Substitutions in a minibinder against a DUF5675 domain-containing protein

Target sequence, possibly a single domain of the protein: MELNLTRVYKCGGTNGTLTLNGHFICFTIELPWQENQRNISCIPEGKYQLRSRYSPNFNNHLEILDVYGRTLILIHPANNAIEELRGCIAPVMQLTGIGTGIYSRLALKKLLSIFHQLKENNDKLFLNINSNRYEYLRKIQQTHT

Starting binder, 76 residues: QEDEDDEDLTEEEEEKLMARMYENFEELVKNGGADGGGWESFMRFQKEFREFFRERRRRRRFRRSRSFRRFRRFRR

Predicted structure:
């Protein structure tokens, strides 16, 4: 079973949608793509295993495992990617701009409910991160011109 | 003394939020950030999200009603 995150890359951040089998869950915000550099880039596209995690700061949340060149990549609450993220992904109920949104804790609560229901019937759960190839290629052309 | 000001929306604010969510989803579909076949699922999401706000308003009113009754009893 896998969740799907489909991204749109922008200069100041990355917005997307999170779905399960075509069902909309929430929007997402992330850092812009910066060559997978620590602290300033969103993580590479690909398929990652998810695991439940807890911390005092974020309460219950999710960890994205085995990200090349990165450590402790989480799905946790945030409203502003540049201000609050260092490579993590924040679910939000509404986008307010490039890399910004609101009601992130509510979005995470919904996502965790779905994740735990799926976990009852599956040993491993995955996140597939992708983008529309046409949009990605357009972005690369705009950056190099 | 308000308990959860940042989480309460009026009906008007809720309607504006729903409209902006619709616009955000539509924009992402146009820019390849959402599955175009996902509109039905998104519309169900909006219905669920609206119900969430309705439930939160009911709980807030219920707590305020309880607090108001308790405050009156202390006065008397």
């Amino acid at each position: 079973m896998e969740l799907n995150l489909t991204r749109v890359y922008k200069c100041g951040g990355t917005n997307g949608t999170l779905t399960l089998n075509g069902h909309f869950i929430c929007f997402t915000i992330e850092l812009p793509w910066q060559e997978n550099q620590r602290n300033i880039s969103c993580i590479p596209e690909g398929k990652y295993q998810l695991r439940s995690r807890y911390s005092p700061n974020f309460n219950n949340h999710l960890e994205i495992l085995d990200v090349y060149g990165r450590t402790l990549i989480l799905i946790h609450p945030a409203n502003n990617a540049i201000e609050e993220l260092r490579g993590c992904i924040a679910p939000v109920m509404q986008l307010t701009g490039i890399g910004t949104g609101i009601y992130s804790r509510l979005a995470l609560k919904k996502l965790l409910s779905i994740f735990h229901q799926l976990k009852e019937n599956n040993d491993k759960l995955f996140l597939n991160i992708n983008s529309n190839r046409y949009e990605y290629l357009r972005k690369i052309q705009q950056t190099h011109t | 003394q308000e308990d959860e000001d940042d989480e309460d929306l009026t009906e008007e604010e809720e309607e504006k939020l729903m409209a902006r969510m619709y616009e955000n989803f539509e924009e992402l579909v146009k820019n390849g950030g959402a599955d175009g076949g996902g509109w039905e699922s998104f519309m169900r999401f909006q219905k669920e999200f609206r119900e969430f706000f309705r439930e939160r308003r009911r709980r807030r009113r219920f707590r305020r009603s309880r607090s108001f009754r308790r405050f009156r009893r202390f006065r008397r």

The site on this DUF5675 domain-containing protein was largely hydrophobic. Its strands presented Val8, Thr17, Phe24, Phe27, Met93, Gln94 and Leu95, while a loop supplied Tyr103 and a helix supplied Leu106 and Lys110. The binder met this surface with two helices and the loop between them. Its first helix touched target Gln94, Leu95, Phe27 and Val8, its loop lay at target Thr17, and its second helix covered target His23, Phe24, Met93, Leu106 and Lys110.

All structures and binding effects described here were computed, and would need experiments to confirm them. Each variant was made from, and compared with, the best design so far, called the template. Every substitution was in the binder.

Variant 1. Asparagine 24 to alanine, phenylalanine 25 to glycine and serine 41 to arginine sent computed binding sharply down. No reliable pose emerged. In the template, binder Asn24 and Ser41 had hydrogen-bonded to the target backbone at Leu95 and Phe24, respectively, and binder Phe25 had rested against target Phe24 and Phe27. Disturbing both polar anchors and an aromatic contact at once was probably too much.

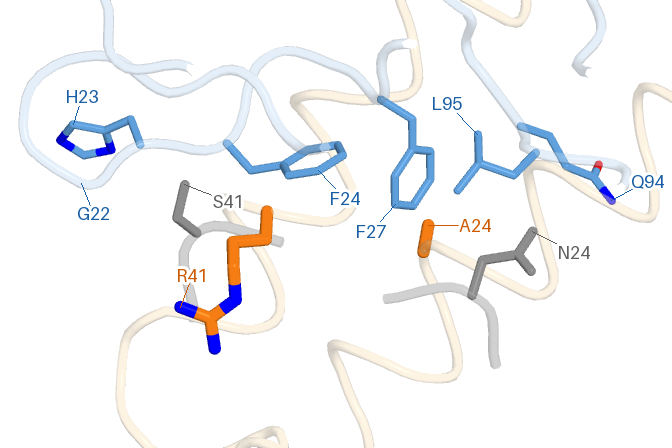
Binder Ser41 to Arg and Asn24 to Ala, overlaid on the template pose near target His23, Phe24, Phe27 and Leu95, with old side chains gray, new ones orange and target residues blue. Here and below, any dashes link polar atoms that lie close in one sampled model; a bond that most other predictions lack is treated as absent in the text.

Variant 2. With phenylalanine 25 to glutamine, phenylalanine 49 to tyrosine and phenylalanine 52 to methionine, the design came out far behind in the prediction. The model could not place it with confidence. The original rings had covered target Phe24, Phe27, Met93 and Leu106, a nonpolar surface that the added amide and hydroxyl may have suited poorly.

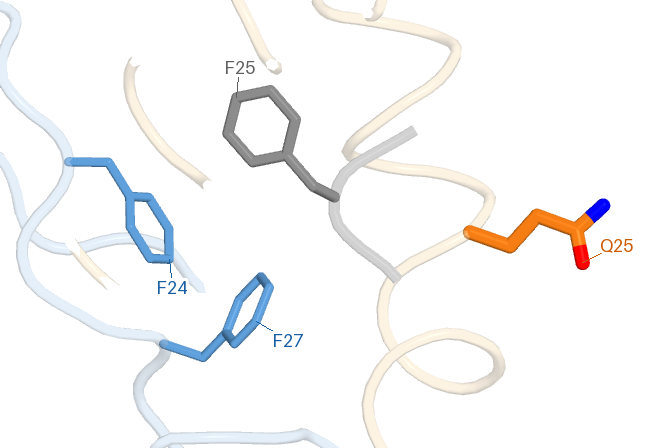
Binder Phe25 to Gln, overlaid on the template pose beside target Phe24 and Phe27.

Variant 3. Glycine 33 to tyrosine and phenylalanine 52 to isoleucine made the design much less likely to bind, by the model. Its position on the target was uncertain. The backbone of binder Gly33 had hydrogen-bonded to target Thr17, and binder Phe52 had touched target Leu106. A bulky ring may have distorted the loop, though the isoleucine could also have contributed.

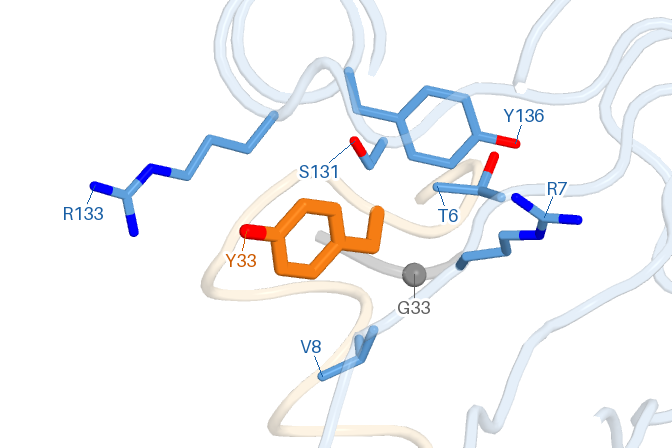
Binder Gly33 to Tyr, with target Thr6, Arg7 and Val8.

Variant 4. The combination of arginine 20 to tryptophan and phenylalanine 45 to isoleucine was expected to give a far weaker binder. It yielded no dependable complex. Binder Arg20 had lain against target Gln94, while binder Phe45 had reached target Phe24, Ile25, Met93 and Lys110. A shorter, branched isoleucine plausibly could not span that patch.

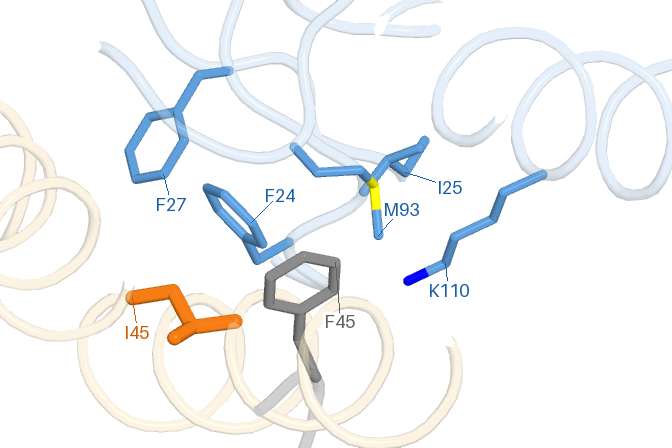
Binder Phe45 to Ile, overlaid on the template pose among target Phe24, Ile25, Met93 and Lys110.

Variant 5. After asparagine 24 to serine, leucine 28 to isoleucine and phenylalanine 42 to methionine, computed binding went down steeply. The pose was unresolved, leaving only the old contacts as clues. Serine may have been too short to reach the backbone of target Leu95. The other substitutions reshaped side chains that had met target Val8, Thr17, Phe27 and Leu95 (binder Leu28) and target Phe24 (binder Phe42).

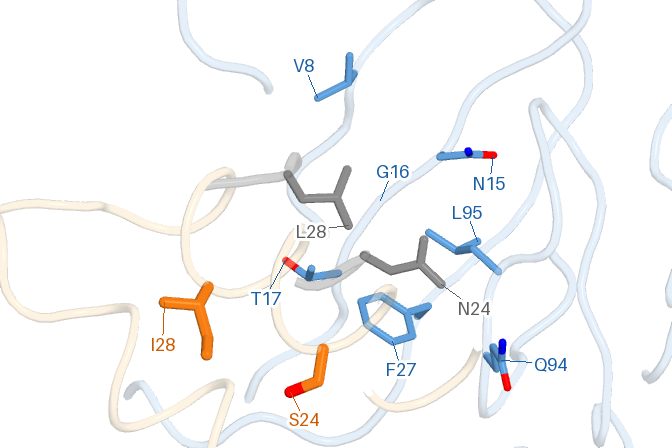
Binder Leu28 to Ile and Asn24 to Ser, overlaid on the template pose near target Val8, Thr17, Phe27 and Leu95.

Variant 6. Asparagine 24 to tyrosine and asparagine 31 to histidine put the design far behind in the prediction. No trustworthy arrangement was found. Binder Asn31 had touched target Val8, and binder Asn24 had fitted against target Phe27 and Leu95. Tyrosine probably could not reproduce the small amide's hydrogen bond to the target backbone in that space.

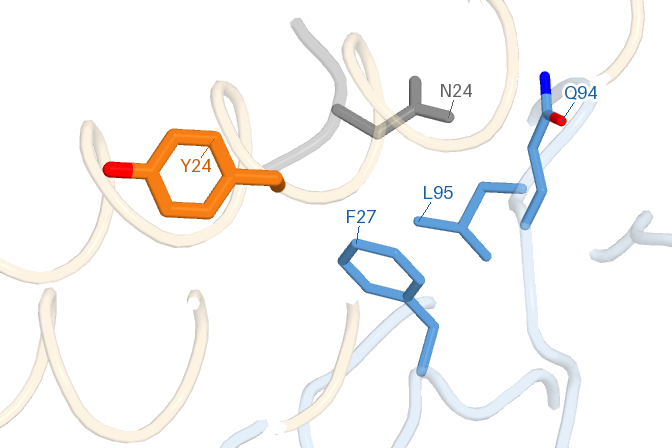
Binder Asn24 to Tyr, overlaid on the template pose by target Phe27, Gln94 and Leu95.

Variant 7. Carrying leucine 17 to proline and phenylalanine 49 to isoleucine, this variant was far less likely to bind, by the model. It did not dock convincingly. Binder Leu17 had contacted target Gln94, and binder Phe49 had covered target Met93 and Leu106. Proline lacks a backbone amide hydrogen and may have disrupted the first helix, while isoleucine offered less surface than the ring.

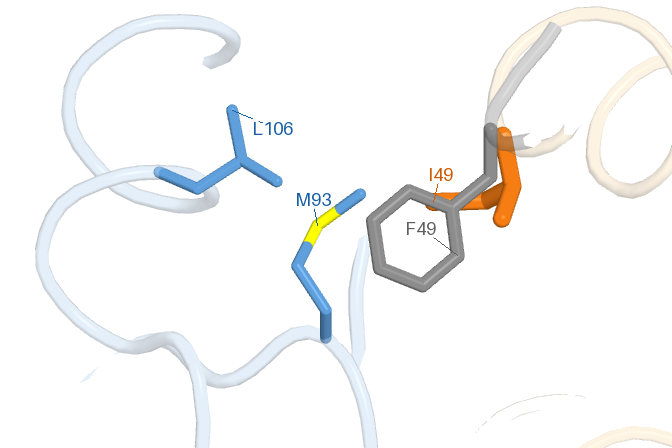
Binder Phe49 to Ile, overlaid on the template pose near target Met93 and Leu106.

Variant 8. With phenylalanine 25 to leucine and leucine 28 to methionine, computed binding went up. Binder Leu25 kept target Phe24 but lost Phe27. Binder Met28 retained target Val8, Phe27 and Leu95 and traded Thr17 for Asn15 and Gly16, suggesting that a flexible, unbranched chain followed the strand surface well. Elsewhere, binder Leu17 moved from target Gln94 to Met93 and Tyr103, and binder Leu9 also reached that tyrosine. Neither substitution was tested alone, and both entered the template.

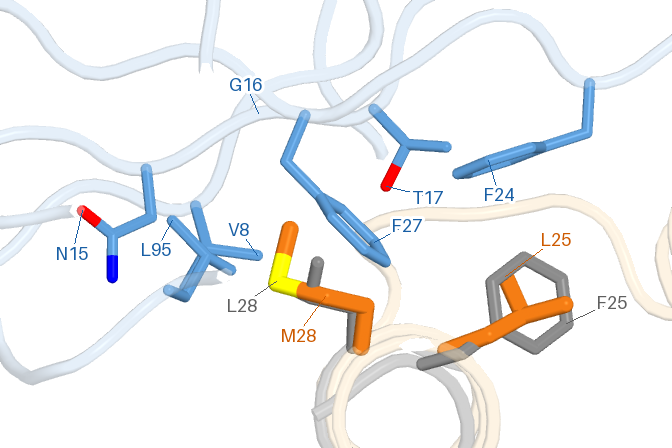
Binder Leu28 to Met and Phe25 to Leu, with target Val8, Asn15, Gly16, Phe24, Phe27 and Leu95.

Variant 9. Glycine 33 to asparagine and phenylalanine 45 to leucine were expected to make a much weaker binder. The prediction settled on no clear pose. Binder Gly33 had bonded to target Thr17, and binder Phe45 had pressed against target Phe24 and Ile25. As in variants 3 and 4, the loop may have needed glycine's flexibility, or the hydrophobic patch a full ring.

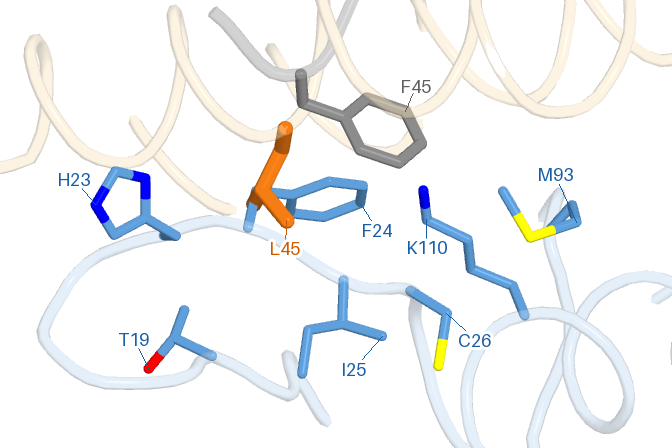
Binder Phe45 to Leu, overlaid on the template pose near target Phe24, Ile25, Met93 and Lys110.

Variant 10. Asparagine 31 to tyrosine, paired with glycine 32 to threonine, drove computed binding far down. The new contacts could not be assigned reliably. Binder Asn31 had met target Val8, and the backbone of binder Gly32 had hydrogen-bonded to target Asn132. Larger residues may have hindered the turn out of the first helix.

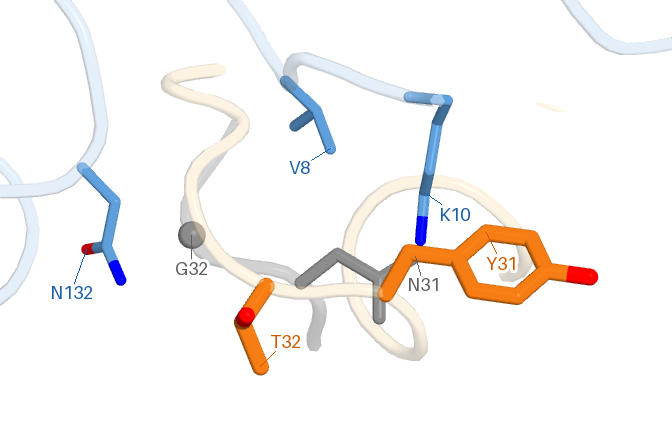
Binder Asn31 to Tyr and Gly32 to Thr, with target Val8, Lys10 and Asn132.

Variant 11. The design with glycine 38 to glutamine and phenylalanine 53 to arginine came out ahead in the prediction. Binder Gln38 only grazed target Thr19, Gly22 and Phe24, where glycine had made no lasting contact, and binder Arg53 gave up the ring's contact with target Leu106. Packing on target Ile25 and Met93 also decreased, so the contacts did not explain the gain. Glutamine may have steadied the second helix, as it favors helices more than glycine does. Both substitutions were carried forward.

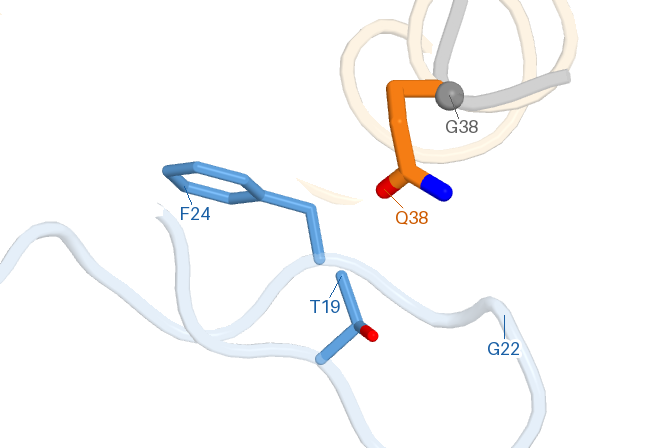
Binder Gly38 to Gln, with target Thr19, Gly22 and Phe24.

Variant 12. Asparagine 31 to glutamate and arginine 75 to phenylalanine left computed binding about level. Binder Glu31 stayed on target Val8 and added a salt bridge to target Lys10. Binder position 75, previously free, now touched target Lys110, and binder Asp6 paired with target Lys109. However, binder Phe45 lost target Phe24, which may have offset these additions. The template was unchanged.

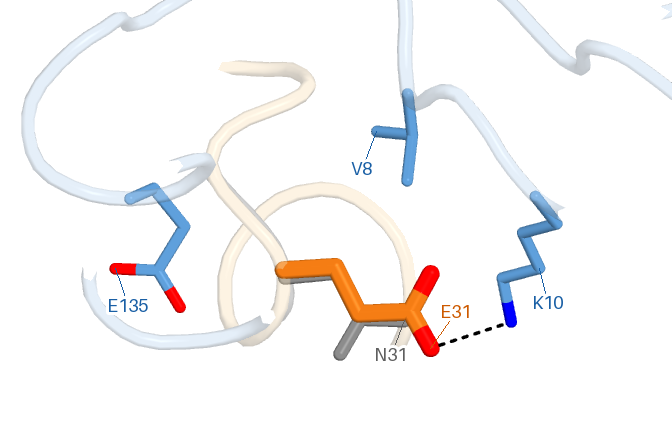
Binder Asn31 to Glu, with target Val8, Lys10 and Glu135.

Variant 13. Glycine 33 to alanine, together with arginine 75 to phenylalanine, made binding less likely, by the model. Binder Ala33 kept the backbone bond to target Thr17 and added contact with target Thr6, while binder Phe75 found no stable partner. Despite some new packing elsewhere, binder Met28 lost target Leu95 and binder Phe45 lost target Phe24. Since Phe75 had appeared in the neutral variant 12, alanine seemed the likelier cause.

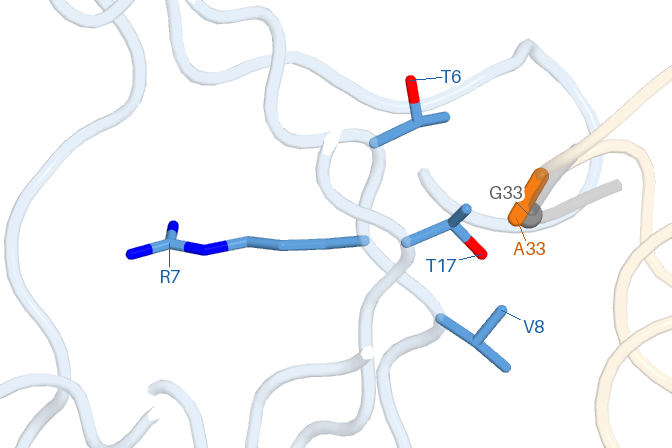
Binder Gly33 to Ala, with target Thr6, Val8 and Thr17.

Variant 14. With arginine 20 to glutamate, glutamine 38 to leucine and serine 41 to threonine, the design fell far behind in the prediction. No credible binding mode remained. Binder Arg20 had touched target Gln94, binder Gln38 had only brushed the surface, and binder Ser41 had hydrogen-bonded to the target backbone at Gly22 and Phe24. Threonine's extra methyl group may have crowded those bonds, but its effect could not be separated from the others.

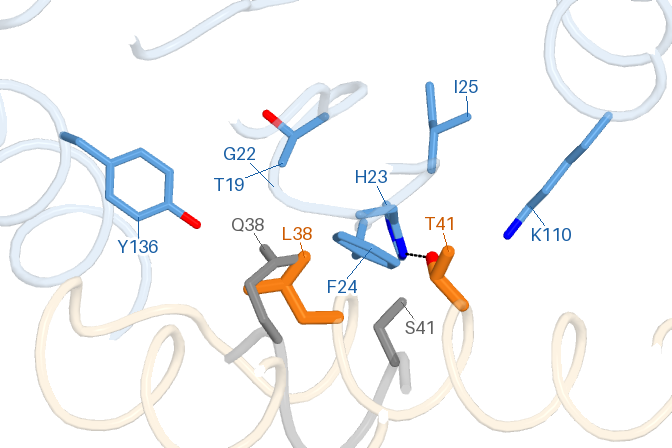
Binder Ser41 to Thr and Gln38 to Leu, with target Thr19, Gly22, His23 and Phe24.

Variant 15. Leucine 25 to tyrosine and phenylalanine 42 to tryptophan were expected to leave binding about the same. Binder position 25, which in this template touched target Phe27, now met target Thr17 and Phe24. Binder Trp42 stayed on target Phe24, but binder Met21 and Ser41 lost their contacts with that residue. The larger rings seemed to redistribute interactions without a net benefit, and were not kept.

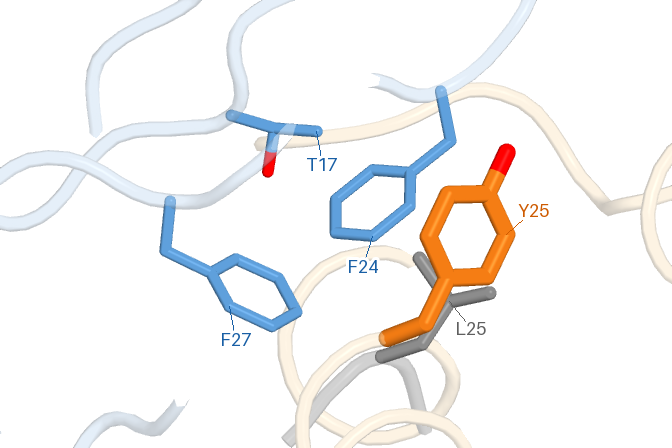
Binder Leu25 to Tyr, with target Thr17, Phe24 and Phe27.

Variant 16. Phenylalanine 52 to glutamate, serine 65 to phenylalanine and arginine 75 to phenylalanine were expected to give a stronger binder. None of these positions had steadily contacted the target in the template. Binder Glu52 now formed a salt bridge with target Lys110, both new rings stayed unengaged, and binder Leu25 lost target Phe27. The charge pair was the most plausible source of the gain, though it was not tested alone. All three substitutions joined the template.

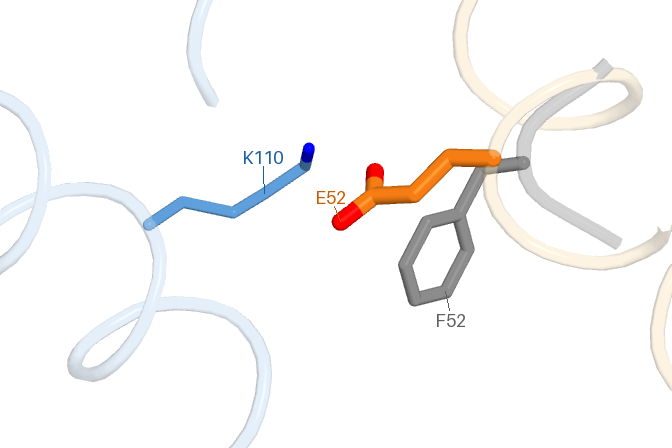
Binder Phe52 to Glu, with target Lys110.

Variant 17. After glycine 33 to alanine and phenylalanine 68 to proline, computed binding went down. Binder Ala33 touched target Thr6 but lost the backbone bond to target Thr17. Binder Ala34 also left that threonine, and binder Phe49 left target Leu106. The loop appeared to have been unseated, although proline, which made no target contact, could also have bent the second helix.

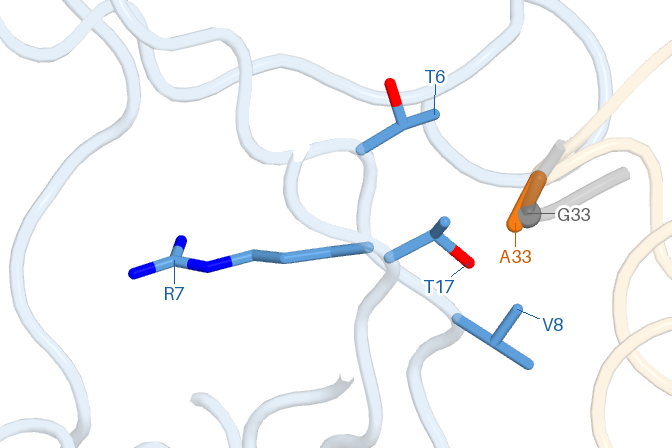
Binder Gly33 to Ala, near target Thr6, Arg7 and Thr17.

Variant 18. Glycine 33 to alanine, glycine 36 to proline and phenylalanine 74 to tyrosine left the design far behind in the prediction. Binder Ala33 again exchanged target Thr17 for Thr6, and binder Leu17, Met21 and Ala34 lost target Gln94, Phe27 and Thr17, respectively. Binder positions 36 and 74 had no persistent contacts before or after. A rigid proline so near the loop may have compounded the effect of alanine.

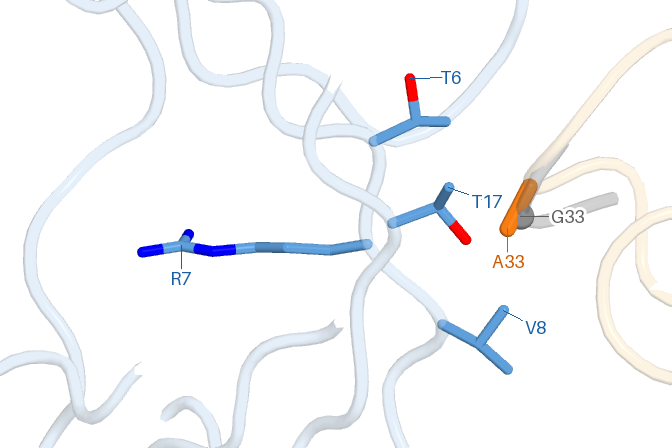
Binder Gly33 to Ala, beside target Thr6, Arg7, Val8 and Thr17.

Variant 19. With leucine 17 to isoleucine and phenylalanine 74 to tyrosine, the design was much less likely to bind, by the model. Binder Leu17 had spanned target Met93, Gln94 and Tyr103, whereas Ile17 reached only Tyr103. The binder shifted, its Phe45 losing target Phe24 and Met93 and its Phe49 losing target Leu106. Because binder Tyr74 stayed off the target, isoleucine's branching close to the backbone was the more direct explanation, though an unproven one.

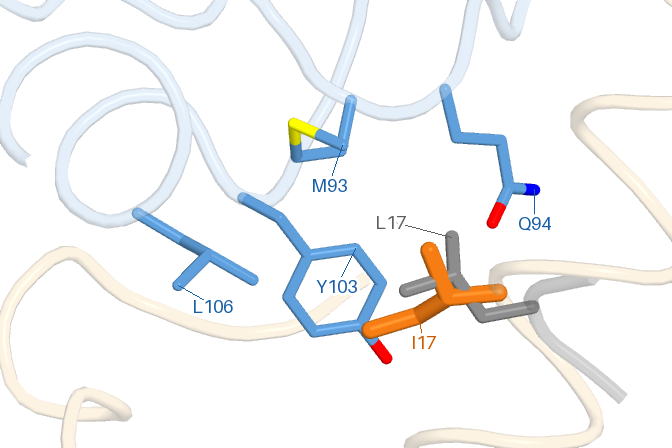
Binder Leu17 to Ile, with target Met93, Gln94, Tyr103 and Leu106.

The best design overall was variant 16, which came out far ahead of the start in the prediction and had a confidently modelled interface. It carried Leu25 and Met28 from variant 8, Gln38 and Arg53 from variant 11, and its own Glu52, Phe65 and Phe75.

Final binder: QEDEDDEDLTEEEEEKLMARMYENLEEMVKNGGADGGQWESFMRFQKEFREERRERRRRRRFRRFRSFRRFRRFFR

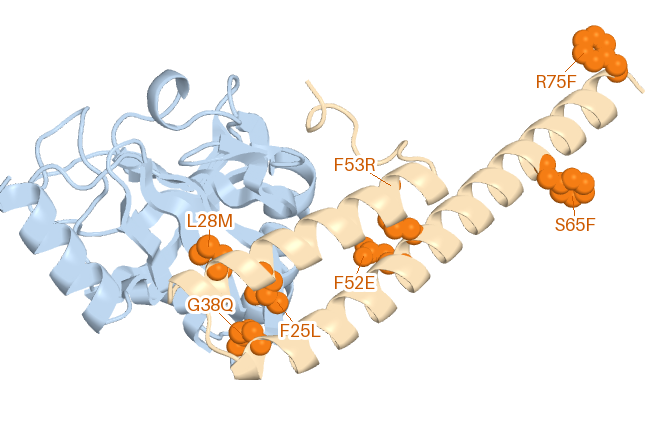
The whole final complex, with the target pale blue, the binder pale orange and side chains that differ from the start as orange spheres.

Against this target, the predictions favored a closely fitted hydrophobic face. On the binder's first helix, that meant leucine at 17 against target Met93, Gln94 and Tyr103, methionine at 21 against target Phe24, Phe27 and Met93, and methionine at 28 against target Val8, Phe27 and Leu95. On the second helix, it meant an aromatic ring at 42 and phenylalanines at 45 and 49, together covering target Phe24, Met93 and Leu106. Binder position 25 accepted leucine or an aromatic ring.

The predictions also favored small residues for the hydrogen bonds: binder Asn24 and Ser41 to the target's backbone, and binder Gly33 to target Thr17. At the edge, an acidic residue at binder position 52 suited target Lys110, although added salt bridges did not always bring a gain. Designs fared worse when they replaced the binder's loop glycines, Asn24 or Ser41, shrank its rings at 45 or 49, put isoleucine at 17 or 28, or placed proline in a helix. Each of these changes came with other substitutions, so the case for avoidance was strongest where the pattern recurred, above all at binder Gly33 and Asn24.